The target is an ankyrin repeat domain-containing protein from Enterobacteriaceae: MTPANDVLSKQISELAYKGQWEPLLNVLENYPSFINAASEKGYTPLHQAAWHGAKRPVIGKLLRMGADKTLATYNKLQTPLDIALEKNR

The starting binder is a nanobody: QVQLQESGGGLVQAGGSLRLSCAASGRTFRLFAVGWFRQAPGKEREFVATVSRNGGSTVYADFVKGRFTLSRDNAKNMVYLQMNSLKPEDTAVYYCGAGHAFAGATTTYYYPYWGQGTQVTVSS

The two are predicted to dock like this:
Amino acid sequence: MTPANDVLSKQISELAYKGQWEPLLNVLENYPSFINAASEKGYTPLHQAAWHGAKRPVIGKLLRMGADKTLATYNKLQTPLDIALEKNR
Amino acid sequence: QVQLQESGGGLVQAGGSLRLSCAASGRTFRLFAVGWFRQAPGKEREFVATVSRNGGSTVYADFVKGRFTLSRDNAKNMVYLQMNSLKPEDTAVYYCGAGHAFAGATTTYYYPYWGQGTQVTVSS
């Protein structure tokens, strides 16, 4: 039994927004189907990792868990790579 | 931006069929999963089905029980909901929504873009 899916997605989105990678990865290990859960603005954990300049082990782990690097945010239609390039990462 | 327009609703006898269409304007339609929801008066929007942005994965609500089939044609920017064996309980306004969805994404939270809805009325 888990929290409602939208509650869990919101928790994941907030952890990623705050750059709290260890708690985020722990939640995603328990709920791997949420790896691409997006915020209301369309940011997935990988988008947030790109924005924060997360280190390679974090990025690598997200990708190994199935993070989809082709998803676009809702308003700016940015992939995680687009965000990294915009931020000079 | 994605703008969505539903069509294909109408009045049909119980046991009959309808095909709903969700047409998208704009180049970004292919970036998103598309889901169908329905809303009877006084109720919240209820998940019906969703299809991944490349069409490779579909999820249906349990009440569908094989009666509805969801498909998408990205060349035409169209999603279709084929509804067979219709029951009076299927009477509702049907909405298509677009967003980033996954198998457990069965609430409106995952769909920021919506059409205006199309009425389906199933008479007994």

The site spans a target helix bearing N5, D6 and S9, and loops around S33–G42 and D68–L77. The binder's CDR3 reaches all three stretches, CDR1 lies against target Y74 and L77, and CDR2 forms a salt bridge with target D68. Numbering runs sequentially along each chain, without an antibody scheme. The structures, and each edit's effect on binding, are computed rather than measured.

## L31→N + A33→S + H100→F + T107→S

What comes of two edits each in CDR1 and CDR3? The mutant is predicted to be very damaging, with no reliable binding pose. Binder H100 had hydrogen-bonded to the backbone of target A72, which a phenylalanine ring cannot do. That may contribute, but no edit is isolated.

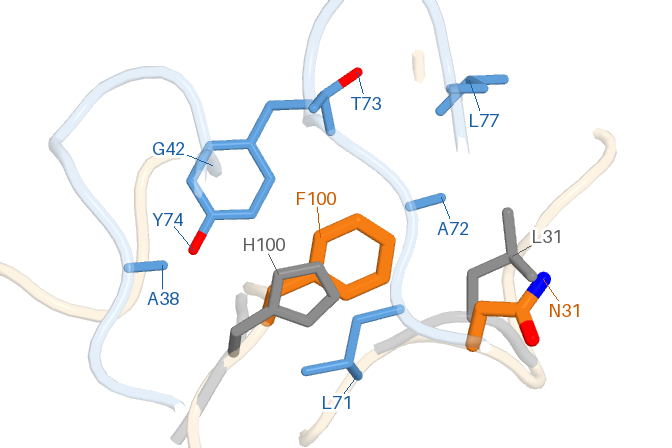
H100→F and L31→N overlaid on the earlier pose, with old side chains gray, new ones orange, and target residues, including A72, Y74 and L77, blue. Only one of the repeated predictions is pictured each time, with dashes for its possible hydrogen bonds; the description keeps to bonds found in a majority of the models.

## T28→G + H100→N + T107→S + P112→N

How do a glycine and three small polar residues fare? Predicted affinity increases, and all four edits enter the running best. Binder N100 keeps histidine's hydrogen bonds to target A72 and Y74 and adds one to the G42 backbone, while giving up packing on A38 and L71. Binder S107 gains a hydrogen bond to target D6, N112 still rests against target Y74, and G28 largely lets go of target L77. The new polar bonds may explain the gain, though credit belongs to the set.

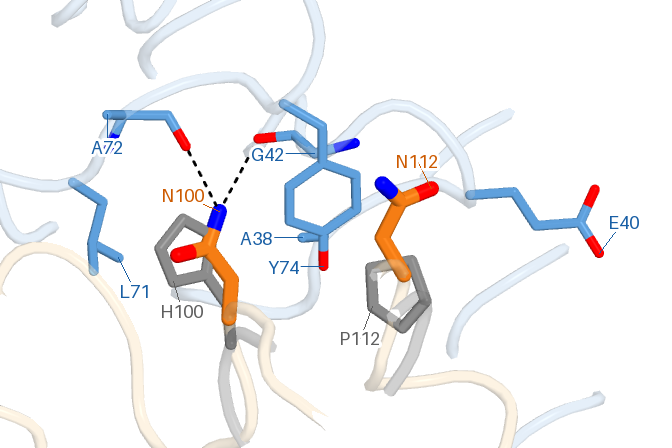
H100→N and P112→N near target G42, A72 and Y74.

## N100→V

Can valine replace that asparagine? It is expected to reduce affinity sharply, and no dependable complex emerges. Although similar in size, its branched, nonpolar side chain cannot hydrogen-bond to the target backbone at G42 and A72, a likely cause.

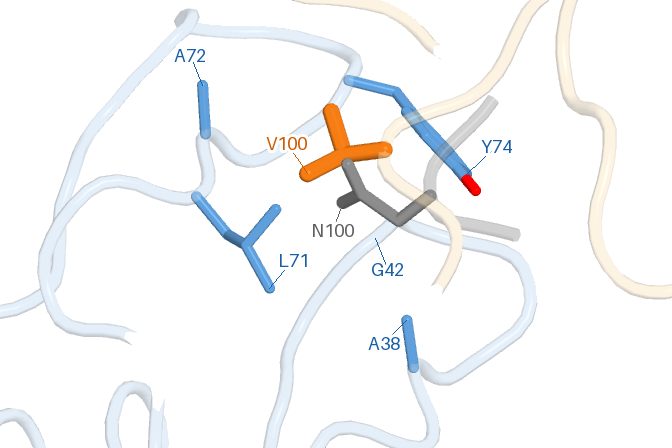
N100→V overlaid on the earlier pose, near target G42 and A72.

## G99→F

What about a ring one position earlier in CDR3? This is predicted to be very harmful. Binder G99 only grazes target Y74, and the mutant cannot be placed with confidence. Perhaps there is no room for bulk, or the loop needs glycine's flexibility.

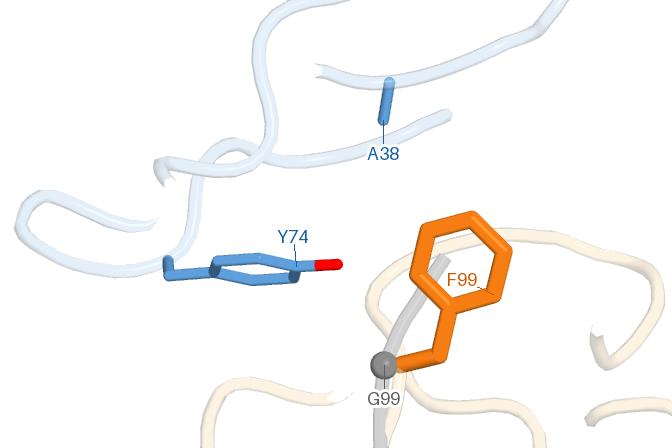
G99→F overlaid on the earlier pose, near target A38 and Y74.

## N100→R

Does arginine, another hydrogen-bond donor, suit position 100? Predicted affinity decreases steeply, and the pose becomes uncertain. The long, charged side chain probably cannot meet the target backbone at G42 and A72 with asparagine's geometry.

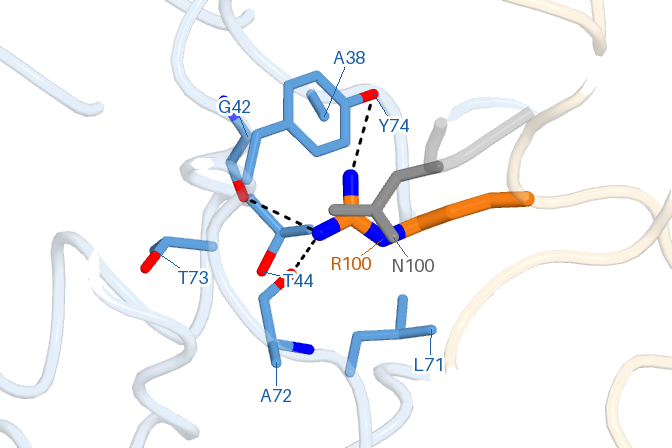
N100→R near target G42, A72 and Y74.

## G28→A + F32→V + Y109→P + N112→Q

What happens when two aromatics change along with two smaller residues? The mutant is predicted to bind far more weakly, with no trustworthy pose. Binder F32 had covered target Y74 and L77, while Y109 spanned the target's helix and A38–E40 loop. Losing either ring could matter.

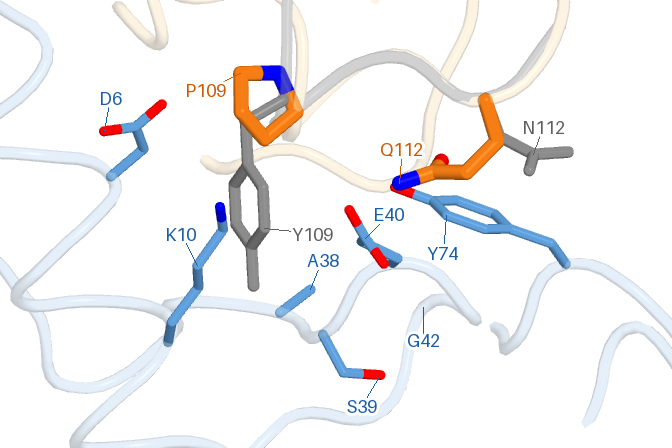
Y109→P and N112→Q overlaid on the earlier pose, near target D6, E40 and Y74.

## F32→K

Can lysine take this CDR1 position? The edit is predicted to be highly damaging and leaves the binding mode unresolved. Target Y74 and L77 offer a largely hydrophobic surface, which presumably suits a phenyl ring better than a charged chain.

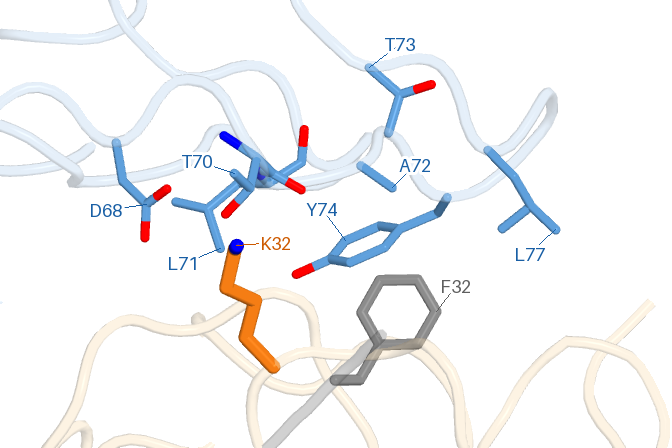
F32→K overlaid on the earlier pose, near target Y74 and L77.

## Y113→L

How does leucine do at the end of CDR3? Predicted affinity decreases. Binder Y113 had packed against target Y74 and hydrogen-bonded to its backbone, whereas leucine makes no lasting contact. Binder Q1 also loses its bond to target N75, and a new one from binder N112 to the target E40 backbone apparently cannot compensate.

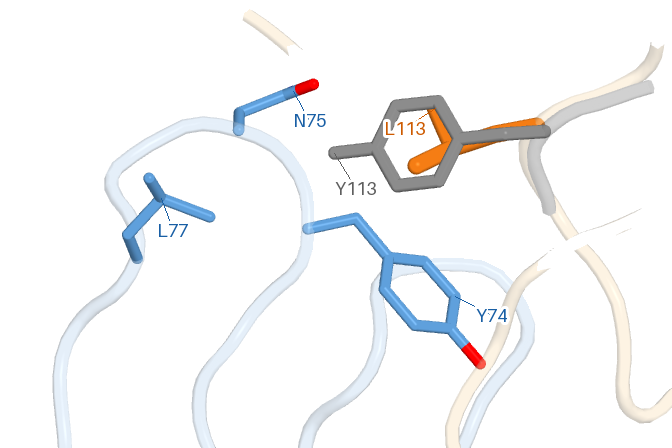
Y113→L near target Y74, N75 and L77.

## G28→D + L31→P + R53→Q + S107→R

What if charges change in all three CDRs? The combination is expected to reduce affinity greatly, and it yields no convincing pose. Glutamine cannot reproduce the salt bridge from binder R53 to target D68, and proline may distort CDR1, but these effects cannot be separated.

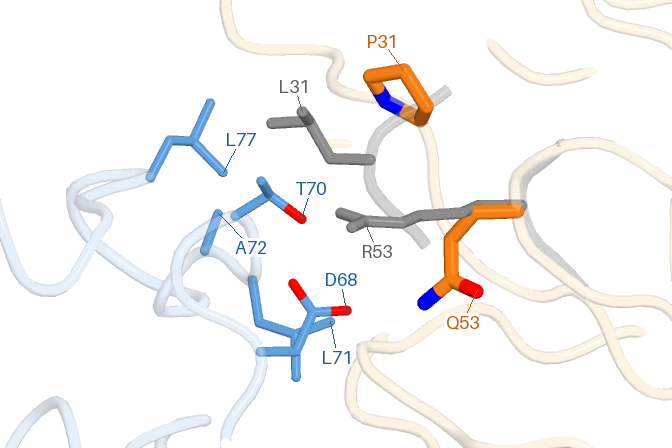
R53→Q and L31→P overlaid on the earlier pose, near target D68, T70 and L77.

## N100→G

Does position 100 need a side chain at all? With glycine, the mutant is predicted to bind much more weakly, and its placement is uncertain. Crowding cannot explain this, which suggests that asparagine's bonds to the target backbone actively hold the loop.

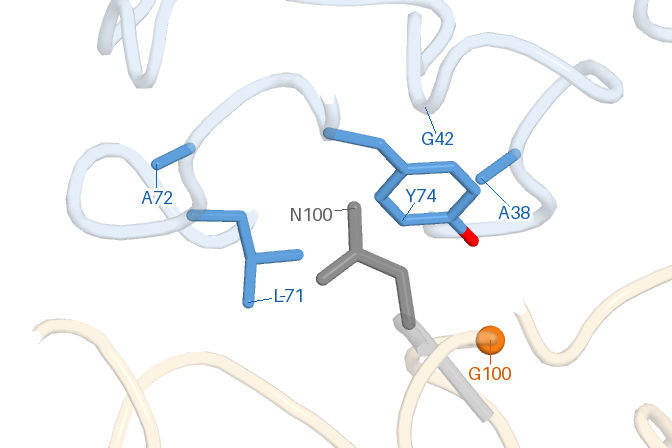
N100→G near target G42, A72 and Y74.

## Y109→Q

Can glutamine stand in for this CDR3 tyrosine? The swap is predicted to be severely harmful, leaving no credible pose. Binder Y109 lies across target D6, S9, K10, S39 and E40 and hydrogen-bonds to the A38 backbone. Glutamine offers polarity but probably too little surface to bridge helix and loop.

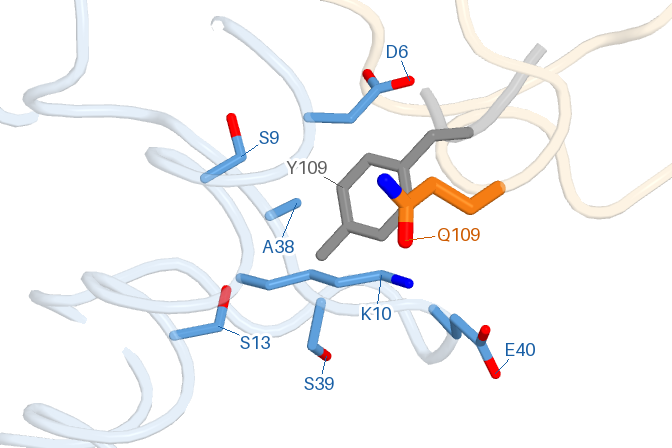
Y109→Q near target D6, K10, A38 and E40.

## Y113→W

What does a larger ring do at position 113? It is expected to enhance affinity, and W113 joins the running best. The hydrogen bond to the target Y74 backbone disappears, but packing on Y74 remains, and binder F32 gains contact with target A72. Taken with the leucine result, this suggests that aromatic surface matters more here than the bond.

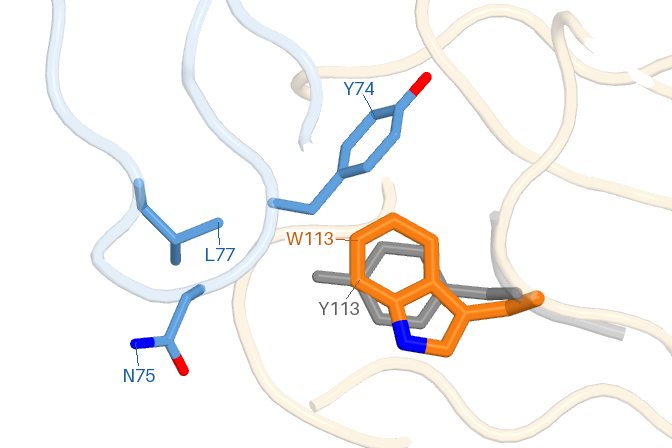
Y113→W near target Y74, N75 and L77.

## F102→Y

What difference does one added hydroxyl make in CDR3? Predicted affinity decreases greatly. Binder F102 sits against target S33, F34 and A37, but tyrosine keeps only F34. Binder G104 and Y109 also lose hydrogen bonds to target N5 and A38, respectively, as though the hydroxyl displaces the loop from a snug patch.

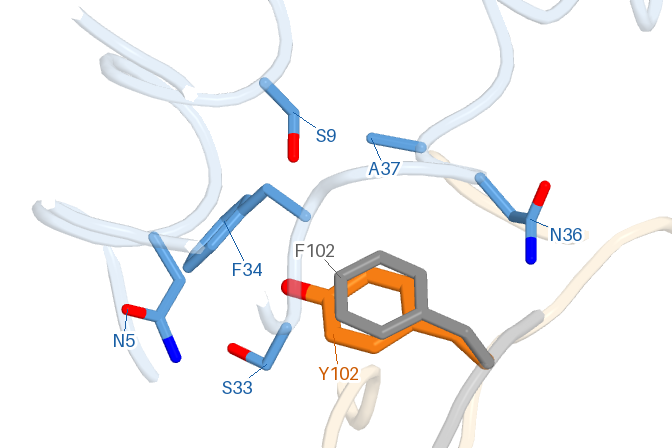
F102→Y near target S33, F34 and A37.

## Y110→P

How does proline fare at CDR3 position 110? It is predicted to be harmful. The binder's backbone bond to target Y74 survives, but tyrosine's packing and hydrogen bonds with target N5 and S9 vanish. Neighbouring binder Y109 loses contacts with target A38 and S39, so the two tyrosines may support each other.

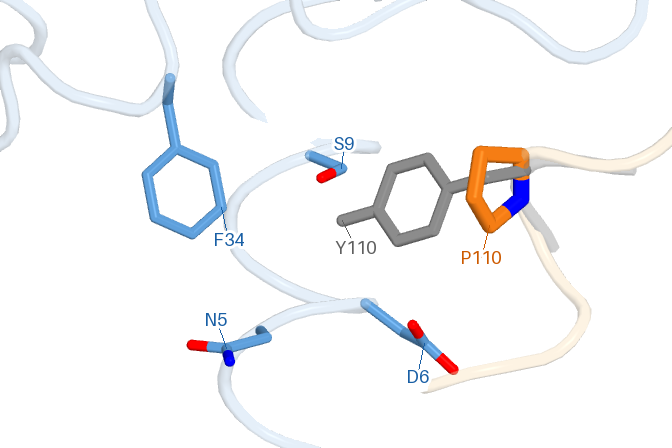
Y110→P near target N5, D6 and S9.

## G28→P + G99→S + S107→K + N112→L

What follows from replacing two glycines and two small polar residues? The mutant is predicted to bind far more weakly, without a well-defined pose. Binder G99 and N112 lay beside target Y74, and S107 against target D6. Every edit adds bulk, so crowding is possible, but the contacts identify no culprit.

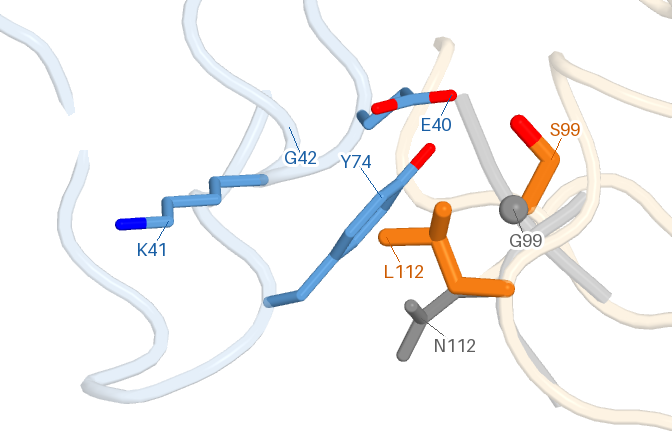
N112→L and G99→S overlaid on the earlier pose, near target E40 and Y74.

## R53→M + N100→I + F102→S + T106→S

How do these edits to CDR2 and CDR3 combine? They are predicted to be very damaging, and no reliable complex forms. The binder gives up the side chains that paired with target D68, bonded to the G42 and A72 backbone, and covered F34. Any of these losses could contribute.

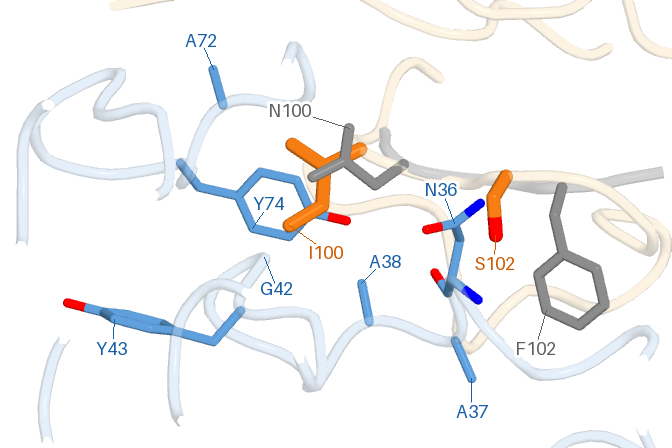
N100→I and F102→S overlaid on the earlier pose, near target A37, G42 and Y74.

## T106→N

Does asparagine suit CDR3 position 106? It is predicted to be advantageous and is carried into the running best. Threonine only brushed target N5, whereas asparagine packs against it, perhaps through longer reach. Binder Y110 shifts its packing from target N5 to D6 and gains a hydrogen bond to the D6 backbone.

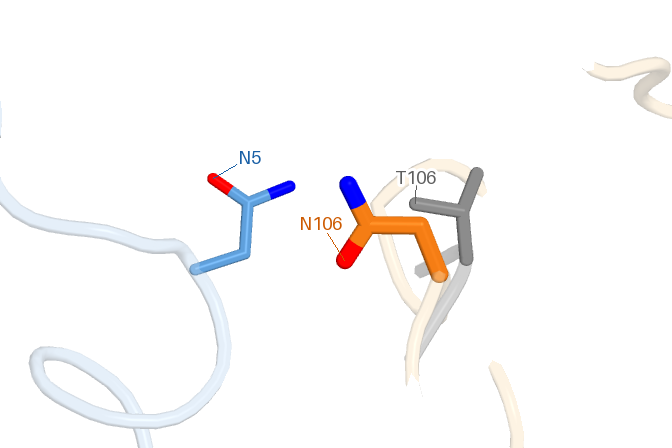
T106→N beside target N5.

## R27→Y + R53→H + Y109→V + Y110→F

What if two arginines and two tyrosines change together? Predicted affinity decreases sharply. Binder Y27 preserves contact with target L77, but H53 loses the salt bridge to target D68 and the bonds to T70. Binder V109 retains only target D6, and F110, lacking a hydroxyl, merely rests on target S9. The cost is plausibly shared.

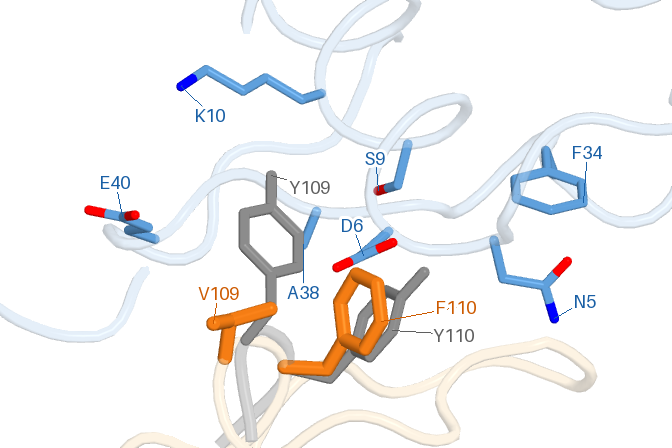
Y110→F and Y109→V near target D6, S9 and E40.

## F102→S

What does serine at position 102 do alone? It is expected to reduce affinity greatly. Packing against target S33, F34 and A37 disappears, and binder S107 and Y110 lose contacts with target D6. Since tyrosine also fares badly, this patch seems to need both phenylalanine's size and its nonpolar tip.

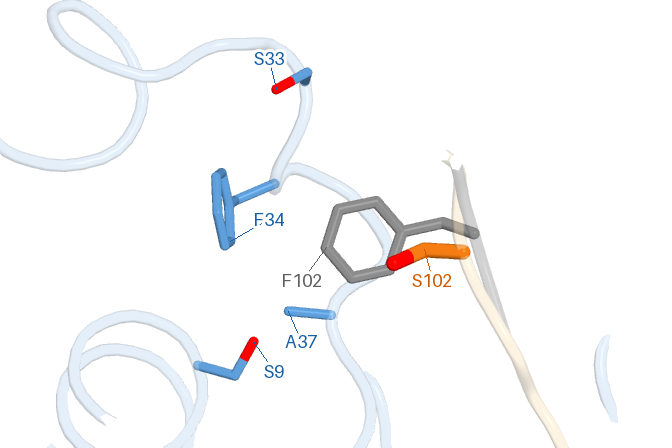
F102→S near target S33, F34 and A37.

## The overall best

The best design carries T28→G + H100→N + T106→N + T107→S + P112→N + Y113→W. It has a confidently modelled interface and is predicted to bind far more tightly than the start.

Its sequence is: QVQLQESGGGLVQAGGSLRLSCAASGRGFRLFAVGWFRQAPGKEREFVATVSRNGGSTVYADFVKGRFTLSRDNAKNMVYLQMNSLKPEDTAVYYCGAGNAFAGANSTYYYNWWGQGTQVTVSS

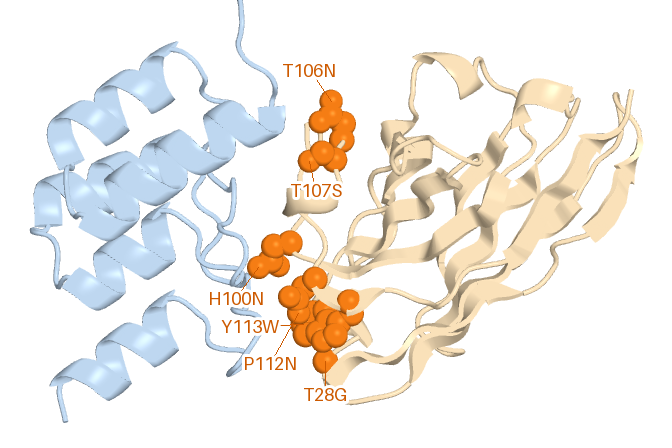
The final complex, with the target pale blue, the binder pale orange, and side chains that differ from the start as orange spheres.

## What does this target want?

The predictions favor an interface led by CDR3. Binder position 100 does best with asparagine bonding to the target backbone, 102 with phenylalanine against target S33, F34 and A37, and 109 and 110 with tyrosines that both pack and hydrogen-bond. Around target Y74 they favor the binder aromatics F32 and W113, and beside target N5, binder N106. Binder R53 opposite target D68 also looks worth keeping, although it is never edited alone.

The predictions argue against valine, arginine or glycine at binder position 100, a bulky ring at 99, lysine at 32, an added hydroxyl at 102, and removing the rings at 102, 109, 110 or 113.